Mutating a nanobody against an Aquirufa response regulator receiver protein

The target is a response regulator receiver protein from Aquirufa: MKIHNVLVVGKNEAIVALLIKLVNKYPELFALGTCELEEVPTICQISPVDVLLFSSGLCLAEEKDISQKVAQFHSNVKTVEHFGGGSGLLRTELNQALGLILACPE

The starting nanobody, numbered sequentially along its chain, is: EVQVVESGGGLVQPGGSLRLSCAASGFSFSLSFNDIAWYRQAPGNQHERVAIILDDGTAKYPDSVKGRFTISRDNAKNTGYLQMNSLKSEDTAVYYCARMAYNDRTKTIRVYWGQGTQVTVSS

Predicted complex (target, then binder):
């Protein structure tokens, strides 16, 4: 089983923490996350990244900057913006980004 | 200041066992969660994640080590462990511990990395 790596980036700790926990409920996925945007290159040096998951609170320029930094370390990274809508929408967004069929974790 | 320190590496024969430790100190603040992951890097290879344990005790392993490696944690000691059994020459690498935790002083979530511990599997 391939485990896909998700990097969660955002400015709201509670939202980033929730997203990390929700993603980590799927056995096919592993999430790291940070609220310190300058940490992203350090994370990328050690961890692979398959999905860059943006939480709310980032502007488009910040998302572009983070995406460019991640692309320096990893090719073919998919970007997902999660605007709320609960765990069902998150599952759909990740399924589409990764070409997976993630089971409902309930 | 938060410090993460790995220990327990060394030289071992094929088929042998080692237990790595990941001790964290310097947390002077509440943690919302404290997930622990172990990574390894052999010369010439990219880093590979070999174990994850979540705050709720859920553990995950890639197929390369599943059944041979076991991650655990002792929250009272703020320490994670990686039990490595049935070691093979391809397990030779520097092993790194990562701890993902909320820092309530800076109001951020970040990853805390150790310096690495060498594991060598050779006869």
């Amino acid at each position: 089983m391939k485990i896909h790596n998700v990097l969660v980036v955002g400015k709201n700790e509670a939202i980033v923490a929730l997203l990390i926990k929700l993603v980590n409920k799927y056995p096919e996925l592993f999430a790291l996350g940070t609220c310190e945007l300058e940490e992203v290159p350090t994370i990328c040096q050690i961890s692979p990244v398959d999905v860059l998951l943006f939480s709310s609170g980032l502007c488009l320029a910040e998302e572009k900057d983070i995406s460019q930094k991640v692309a320096q370390f990893h090719s073919n990274v998919k970007t997902v913006e999660h605007f709320g809508g609960g765990s069902g929408l998150l599952r759909t967004e990740l399924n589409q980004a990764l070409g997976l069929i993630l089971a409902c974790p309930e | 200041e938060v410090q993460v320190v790995e220990s327990g590496g060394g030289l071992v024969q094929p088929g042998g066992s080692l237990r790595l430790s990941c001790a964290a100190s310097g947390f002077s603040f509440s943690l919302s969660f404290n997930d622990i992951a172990w990574y390894r890097q052999a010369p010439g290879n990219q880093h590979e994640r070999v174990a994850i344990i979540l705050d709720d005790g859920t553990a995950k392993y890639p197929d390369s080590v599943k059944g041979r490696f076991t991650i655990s944690r002792d929250n009272a000691k703020n320490t994670g462990y990686l039990q490595m059994n049935s070691l093979k020459s391809e397990d030779t690498a520097v092993y790194y511990c990562a701890r993902m935790a909320y820092n309530d002083r800076t109001k951020t979530i970040r990853v805390y990395w150790g310096q690495g511990t060498q594991v060598t599997v050779s006869s």

Every structure and every effect on binding here is a computer prediction, not a measurement.

Trial 1. What does L to W at position 54 do? In the nanobody's CDR2 loop, L54 rests against target N24.

Prediction: The variant comes out far behind the starting design, which remains the incumbent. It cannot be placed reliably on the target, perhaps because tryptophan is too bulky here.

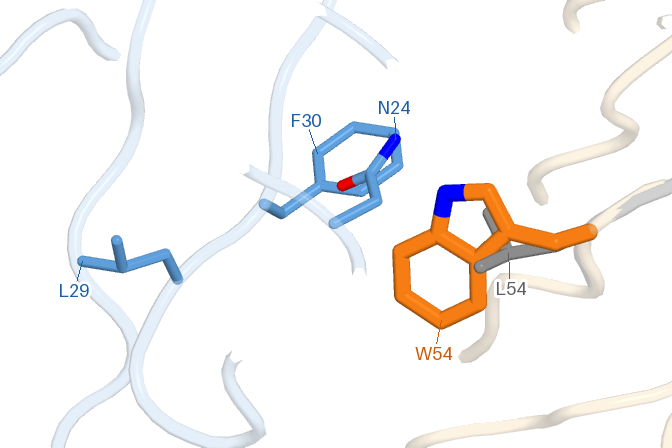
L to W at position 54, overlaid on the earlier pose, with the old side chain gray, the new one orange, and target N24, L29 and F30 blue. In every panel, a dashed line is a polar contact in that particular model; the text follows the consensus of the predictions, so the two can differ.

Trial 2. How does T to Y at position 108 fare? This CDR3 threonine lies against target E36.

Prediction: The mutation is computed to be strongly unfavorable, and no dependable complex emerges. A large ring may not fit where the small threonine sits.

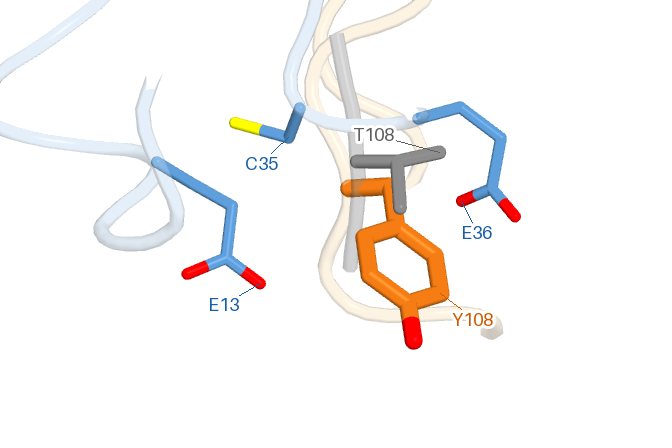
T to Y at position 108, with target E13, C35 and E36.

Trial 3. What about K to W at position 60? This CDR2 lysine hydrogen bonds to the target backbone at N24, Y26 and L29.

Prediction: Predicted binding is greatly reduced, and the nanobody's placement becomes uncertain. A rigid indole probably crowds a stretch of backbone that a slender side chain can approach.

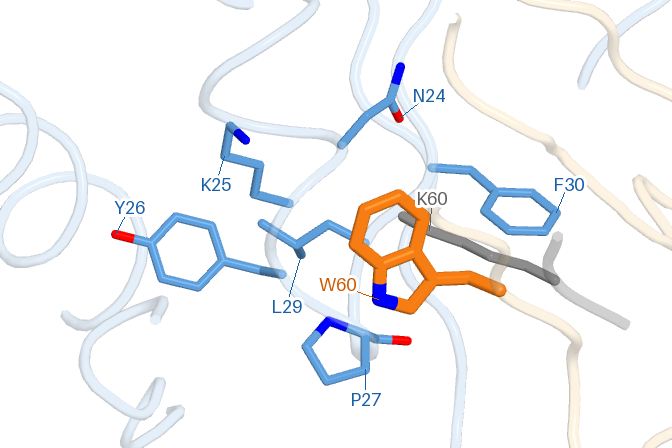
K to W at position 60, with target N24, Y26 and L29.

Trial 4. What follows from I to T at position 109? In CDR3, I109 nestles among target E13, V16, A17, I20 and C35, while its backbone hydrogen bonds to T34 and C35.

Prediction: The mutation is predicted to be highly deleterious, leaving no trustworthy pose. Threonine keeps the branched shape but is smaller and polar, likely a poor match for this mostly hydrophobic patch.

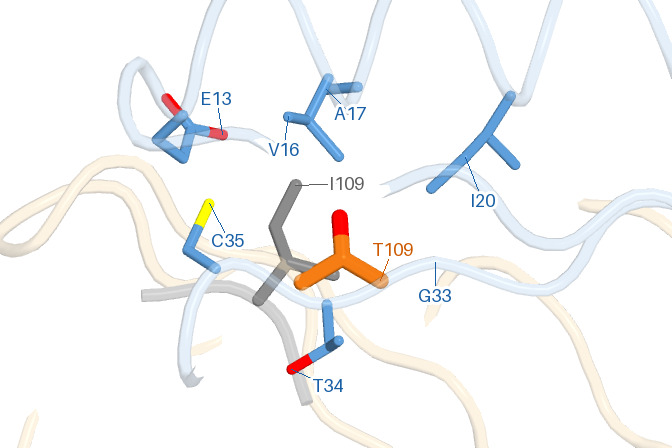
I to T at position 109, overlaid on the earlier pose, with target V16, A17 and I20.

Trial 5. And I to K at position 109? This puts a long, positive side chain where isoleucine meets target E13, V16 and I20.

Prediction: Lysine falls far behind in the prediction, with no settled binding mode. Burying its charge presumably costs more than nearby target E13 could repay.

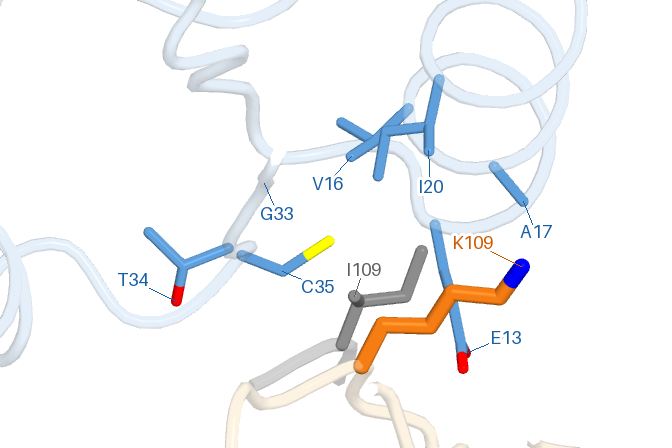
I to K at position 109, with target E13, V16 and I20.

Trial 6. What does I to L at position 109 change? The side chain lying between the target's helix and C35 keeps its size, but its branch moves.

Prediction: Predicted binding is reduced. L109 still touches target V16 and A17 but loses E13, I20, C35 and the backbone hydrogen bonds, while nanobody W113 gains contact with target L32. Shape seems to matter as well as hydrophobicity.

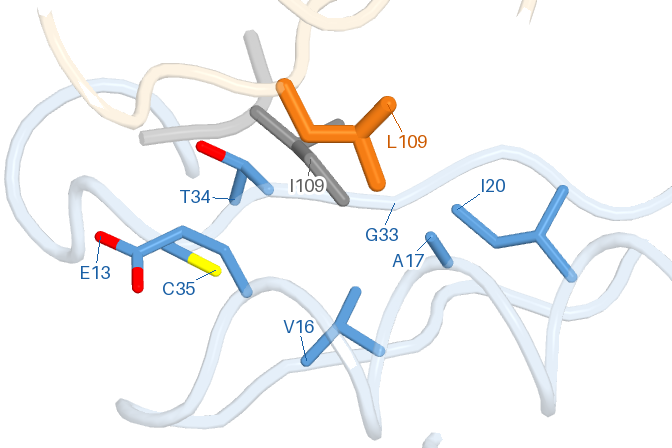
I to L at position 109, with target V16, A17, I20 and C35.

Trial 7. How about L to T at position 54, where leucine leans on target N24?

Prediction: The mutation is predicted to be neutral and is not kept. T54 still meets target N24, though nanobody I109 loses its packing against target C35. Apparently a smaller, polar residue can do leucine's job here.

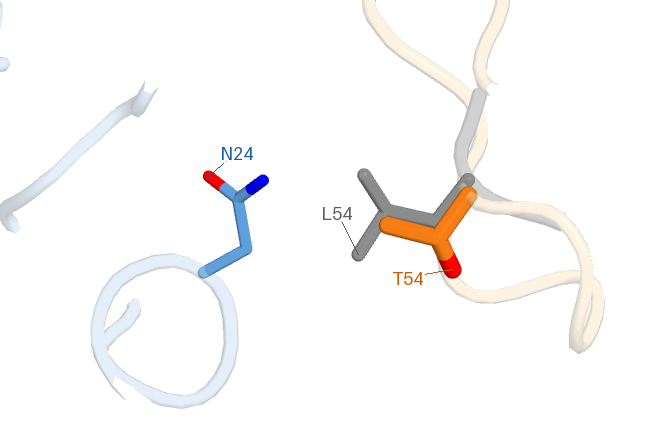
L to T at position 54, with target N24.

Trial 8. What happens with I to E at position 109? An acid replaces the side chain that contacts target E13, V16, A17 and I20.

Prediction: Glutamate is predicted to destabilize the complex severely, and its contacts cannot be assigned with confidence. It would probably bury a charge close to the like-charged target E13.

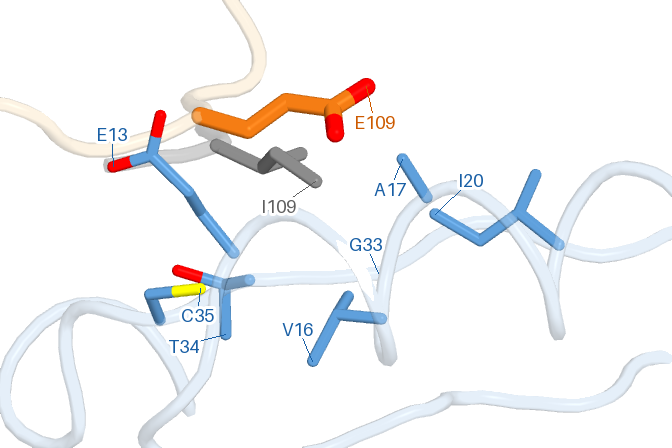
I to E at position 109, with target E13, V16 and I20.

Trial 9. What does A to K at position 37 do? This CDR1 alanine only grazes target F30.

Prediction: Predicted binding drops sharply, and the nanobody finds no convincing position. Lysine may be too long, or its positive charge ill suited to this spot.

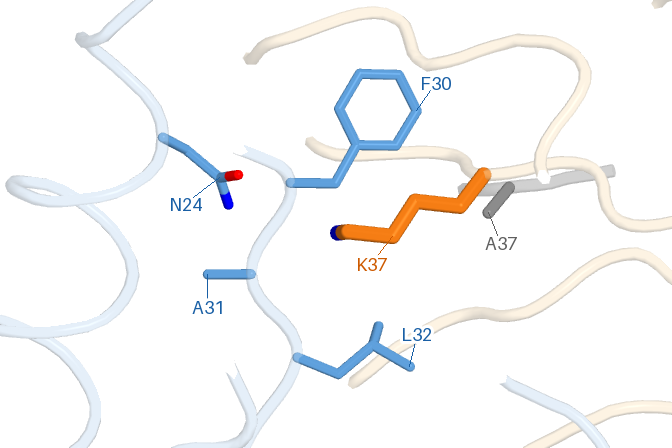
A to K at position 37, with target N24, F30, A31 and L32.

Trial 10. And A to E at position 37, with a negative charge replacing that light touch on target F30?

Prediction: Predicted binding is essentially unchanged, so alanine stays. E37 reaches target L32, and hydrogen bonds appear from nanobody H47 to target Q45 and from nanobody R49 to target F30 and S47. There seems to be room for glutamate, though the cost of partly burying it may cancel these gains.

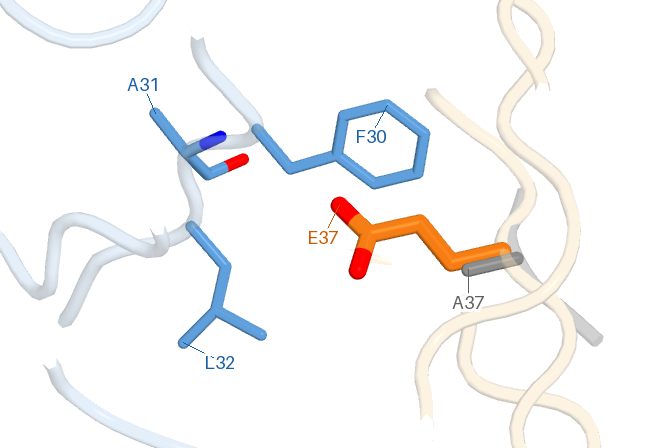
A to E at position 37, with target F30, A31 and L32.

Trial 11. How does I to M at position 109 fare? An unbranched, nonpolar side chain takes isoleucine's place against target V16, A17 and I20.

Prediction: Methionine is computed to be very unfavorable and yields no reliable arrangement. Its flexible chain may fill the patch less well than a firmer shape does.

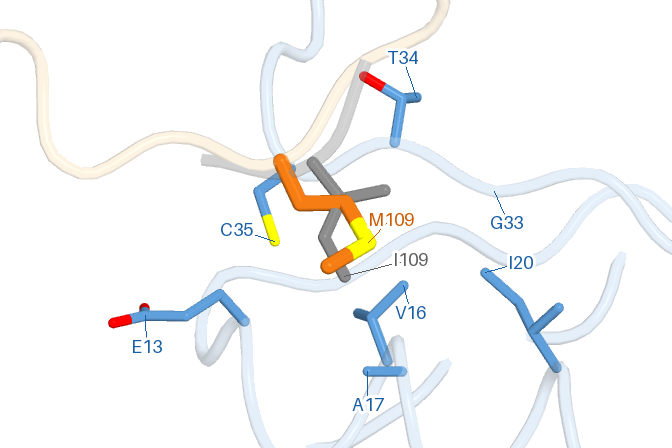
I to M at position 109, with target V16, A17 and I20.

Trial 12. What comes of D to L at position 35? This CDR1 aspartate just brushes target N24.

Prediction: The variant comes out ahead in the prediction and becomes the incumbent. L35 only skims target I20 and N24, so direct contacts do not explain the gain. Removing a charge beside a hydrophobic surface may be what helps.

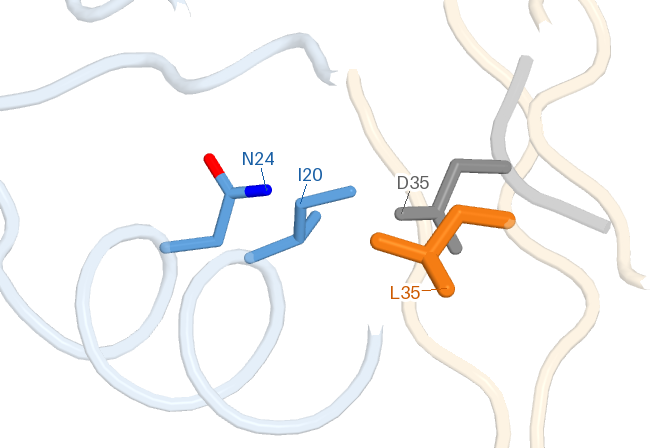
D to L at position 35, with target I20 and N24.

Trial 13. With L35 carried forward, what does Y to F at position 102 do? This CDR3 tyrosine sits against target E13.

Prediction: The two designs finish about level in the prediction, and tyrosine stays. F102 keeps the contact with target E13, suggesting that the hydroxyl contributes little.

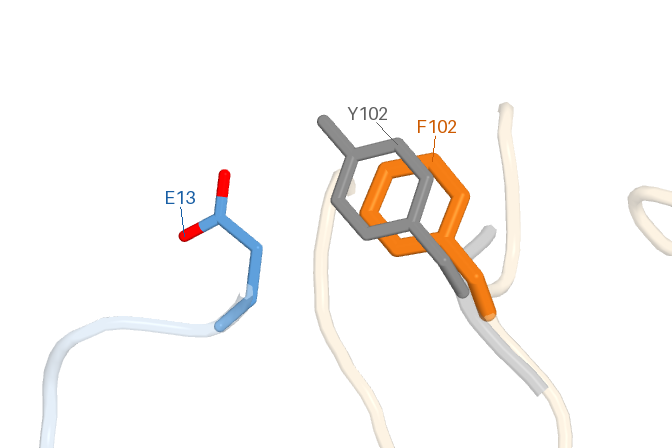
Y to F at position 102, with target E13.

Trial 14. What about I to F at position 109? In the current incumbent, I109 touches target E13 and A17 and shares a backbone hydrogen bond with target C35.

Prediction: Phenylalanine is predicted to be neutral and is not adopted. It keeps those interactions and adds target V16, I20, T34 and C35 to its packing, while nanobody H47 bonds to target Q45 and nanobody W113 meets target I43. A rigid hydrophobic ring seems an adequate substitute, although the broader contact brings no predicted advantage.

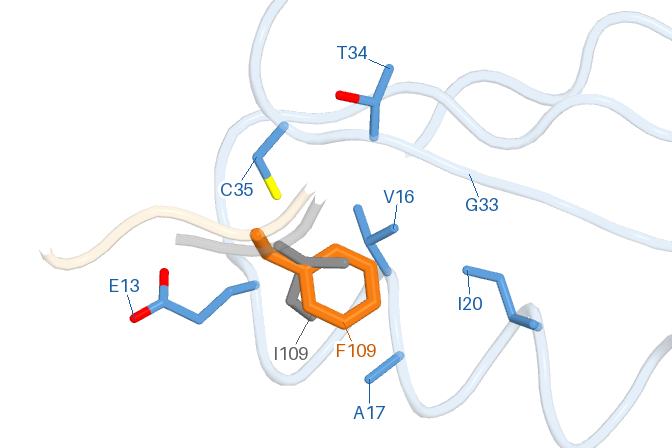
I to F at position 109, with target E13, V16, A17, I20, T34 and C35.

Trial 15. How does Y to H at position 102 fare? A smaller, polar ring replaces the tyrosine lying on target E13.

Prediction: Predicted binding is improved, and H102 joins L35 in the incumbent. Histidine contacts both target E13 and A17, while nanobody K60 loses its hydrogen bond to target N24. The compact ring may sit better against the helix, and may suit the neighboring acid better than tyrosine or phenylalanine does.

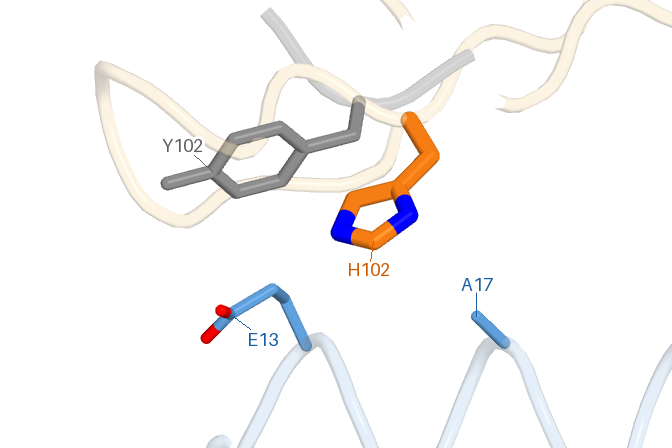
Y to H at position 102, with target E13 and A17.

Trial 16. What follows from M to Q at position 100? This CDR3 methionine presses against target I20, L32 and G33.

Prediction: The mutation is computed to be favorable and is carried forward. Q100 gives up target L32, keeps I20 and G33, and hydrogen bonds to the G33 backbone. Nanobody I109 gains packing against target T34 and C35, though nanobody F33, T108 and V111 lose interactions with target I20, E36 and I43, respectively. The likely benefit is an amide that satisfies the target backbone while filling much the same space as methionine.

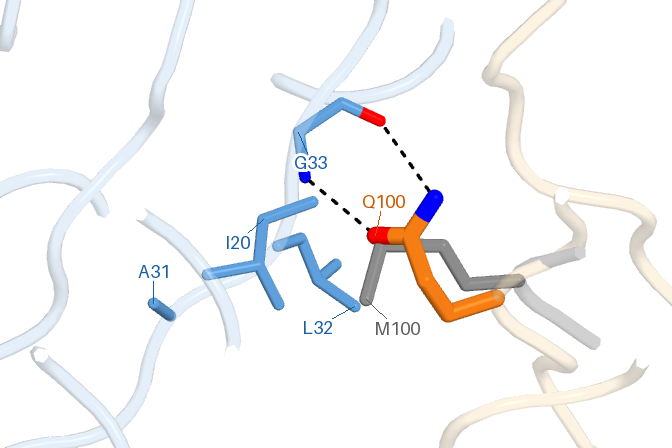
M to Q at position 100, with target I20, L32 and G33.

Trial 17. What does K to Q at position 60 do? In this incumbent's model, K60 again hydrogen bonds to the target backbone at N24 as well as Y26 and L29.

Prediction: Predicted binding is about the same, and lysine stays. Q60 makes only glancing contact with target I3, P27 and L29. Lysine's hydrogen bonds thus appear dispensable, which points to bulk as tryptophan's problem in trial 3.

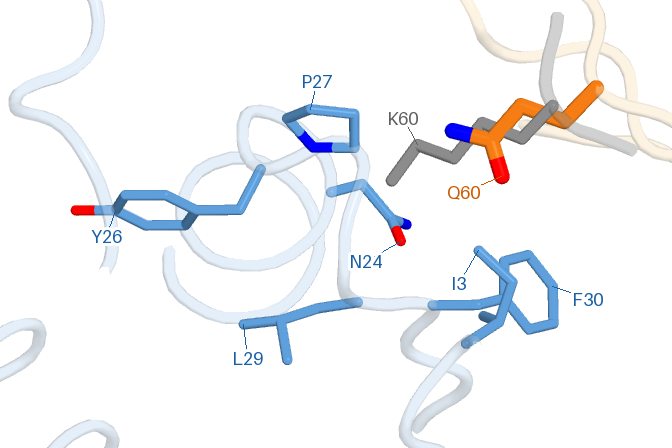
K to Q at position 60, with target I3, N24, Y26, P27 and L29.

The best design combines D to L at position 35, M to Q at position 100 and Y to H at position 102. It comes out far ahead of the start in the prediction, with a confidently modelled interface.

Its sequence is: EVQVVESGGGLVQPGGSLRLSCAASGFSFSLSFNLIAWYRQAPGNQHERVAIILDDGTAKYPDSVKGRFTISRDNAKNTGYLQMNSLKSEDTAVYYCARQAHNDRTKTIRVYWGQGTQVTVSS

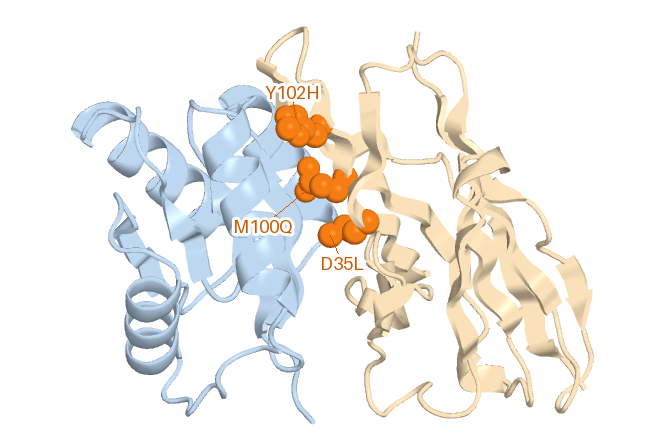
The final complex, with the target pale blue, the nanobody pale orange and the mutated side chains as orange spheres.

So what does this target want from a binder? The predictions favor a CDR3 that covers the target helix from E13 to I20 and the neighboring stretch from L32 to C35. Nanobody position 109 calls for a hydrophobic side chain of suitable shape, isoleucine or phenylalanine, with its backbone bonded to target C35. Around it, they favor glutamine at 100 to reach the target's G33 backbone, histidine at 102 against target E13 and A17, and leucine over aspartate at 35.

In the final model, nanobody L35, R49 and I52 gather around target F30, framework residues Y39, H47 and W113 cover target I46, and nanobody R110 forms a salt bridge with target E39. Of these positions, only 35 is tested in the trials.

The predictions argue against threonine, lysine, glutamate or methionine at nanobody position 109, and less strongly against leucine. They also disfavor lysine at 37, tryptophan at 54 or 60 and tyrosine at 108, while tolerating glutamate at 37 and modest polar side chains such as threonine at 54 and glutamine at 60.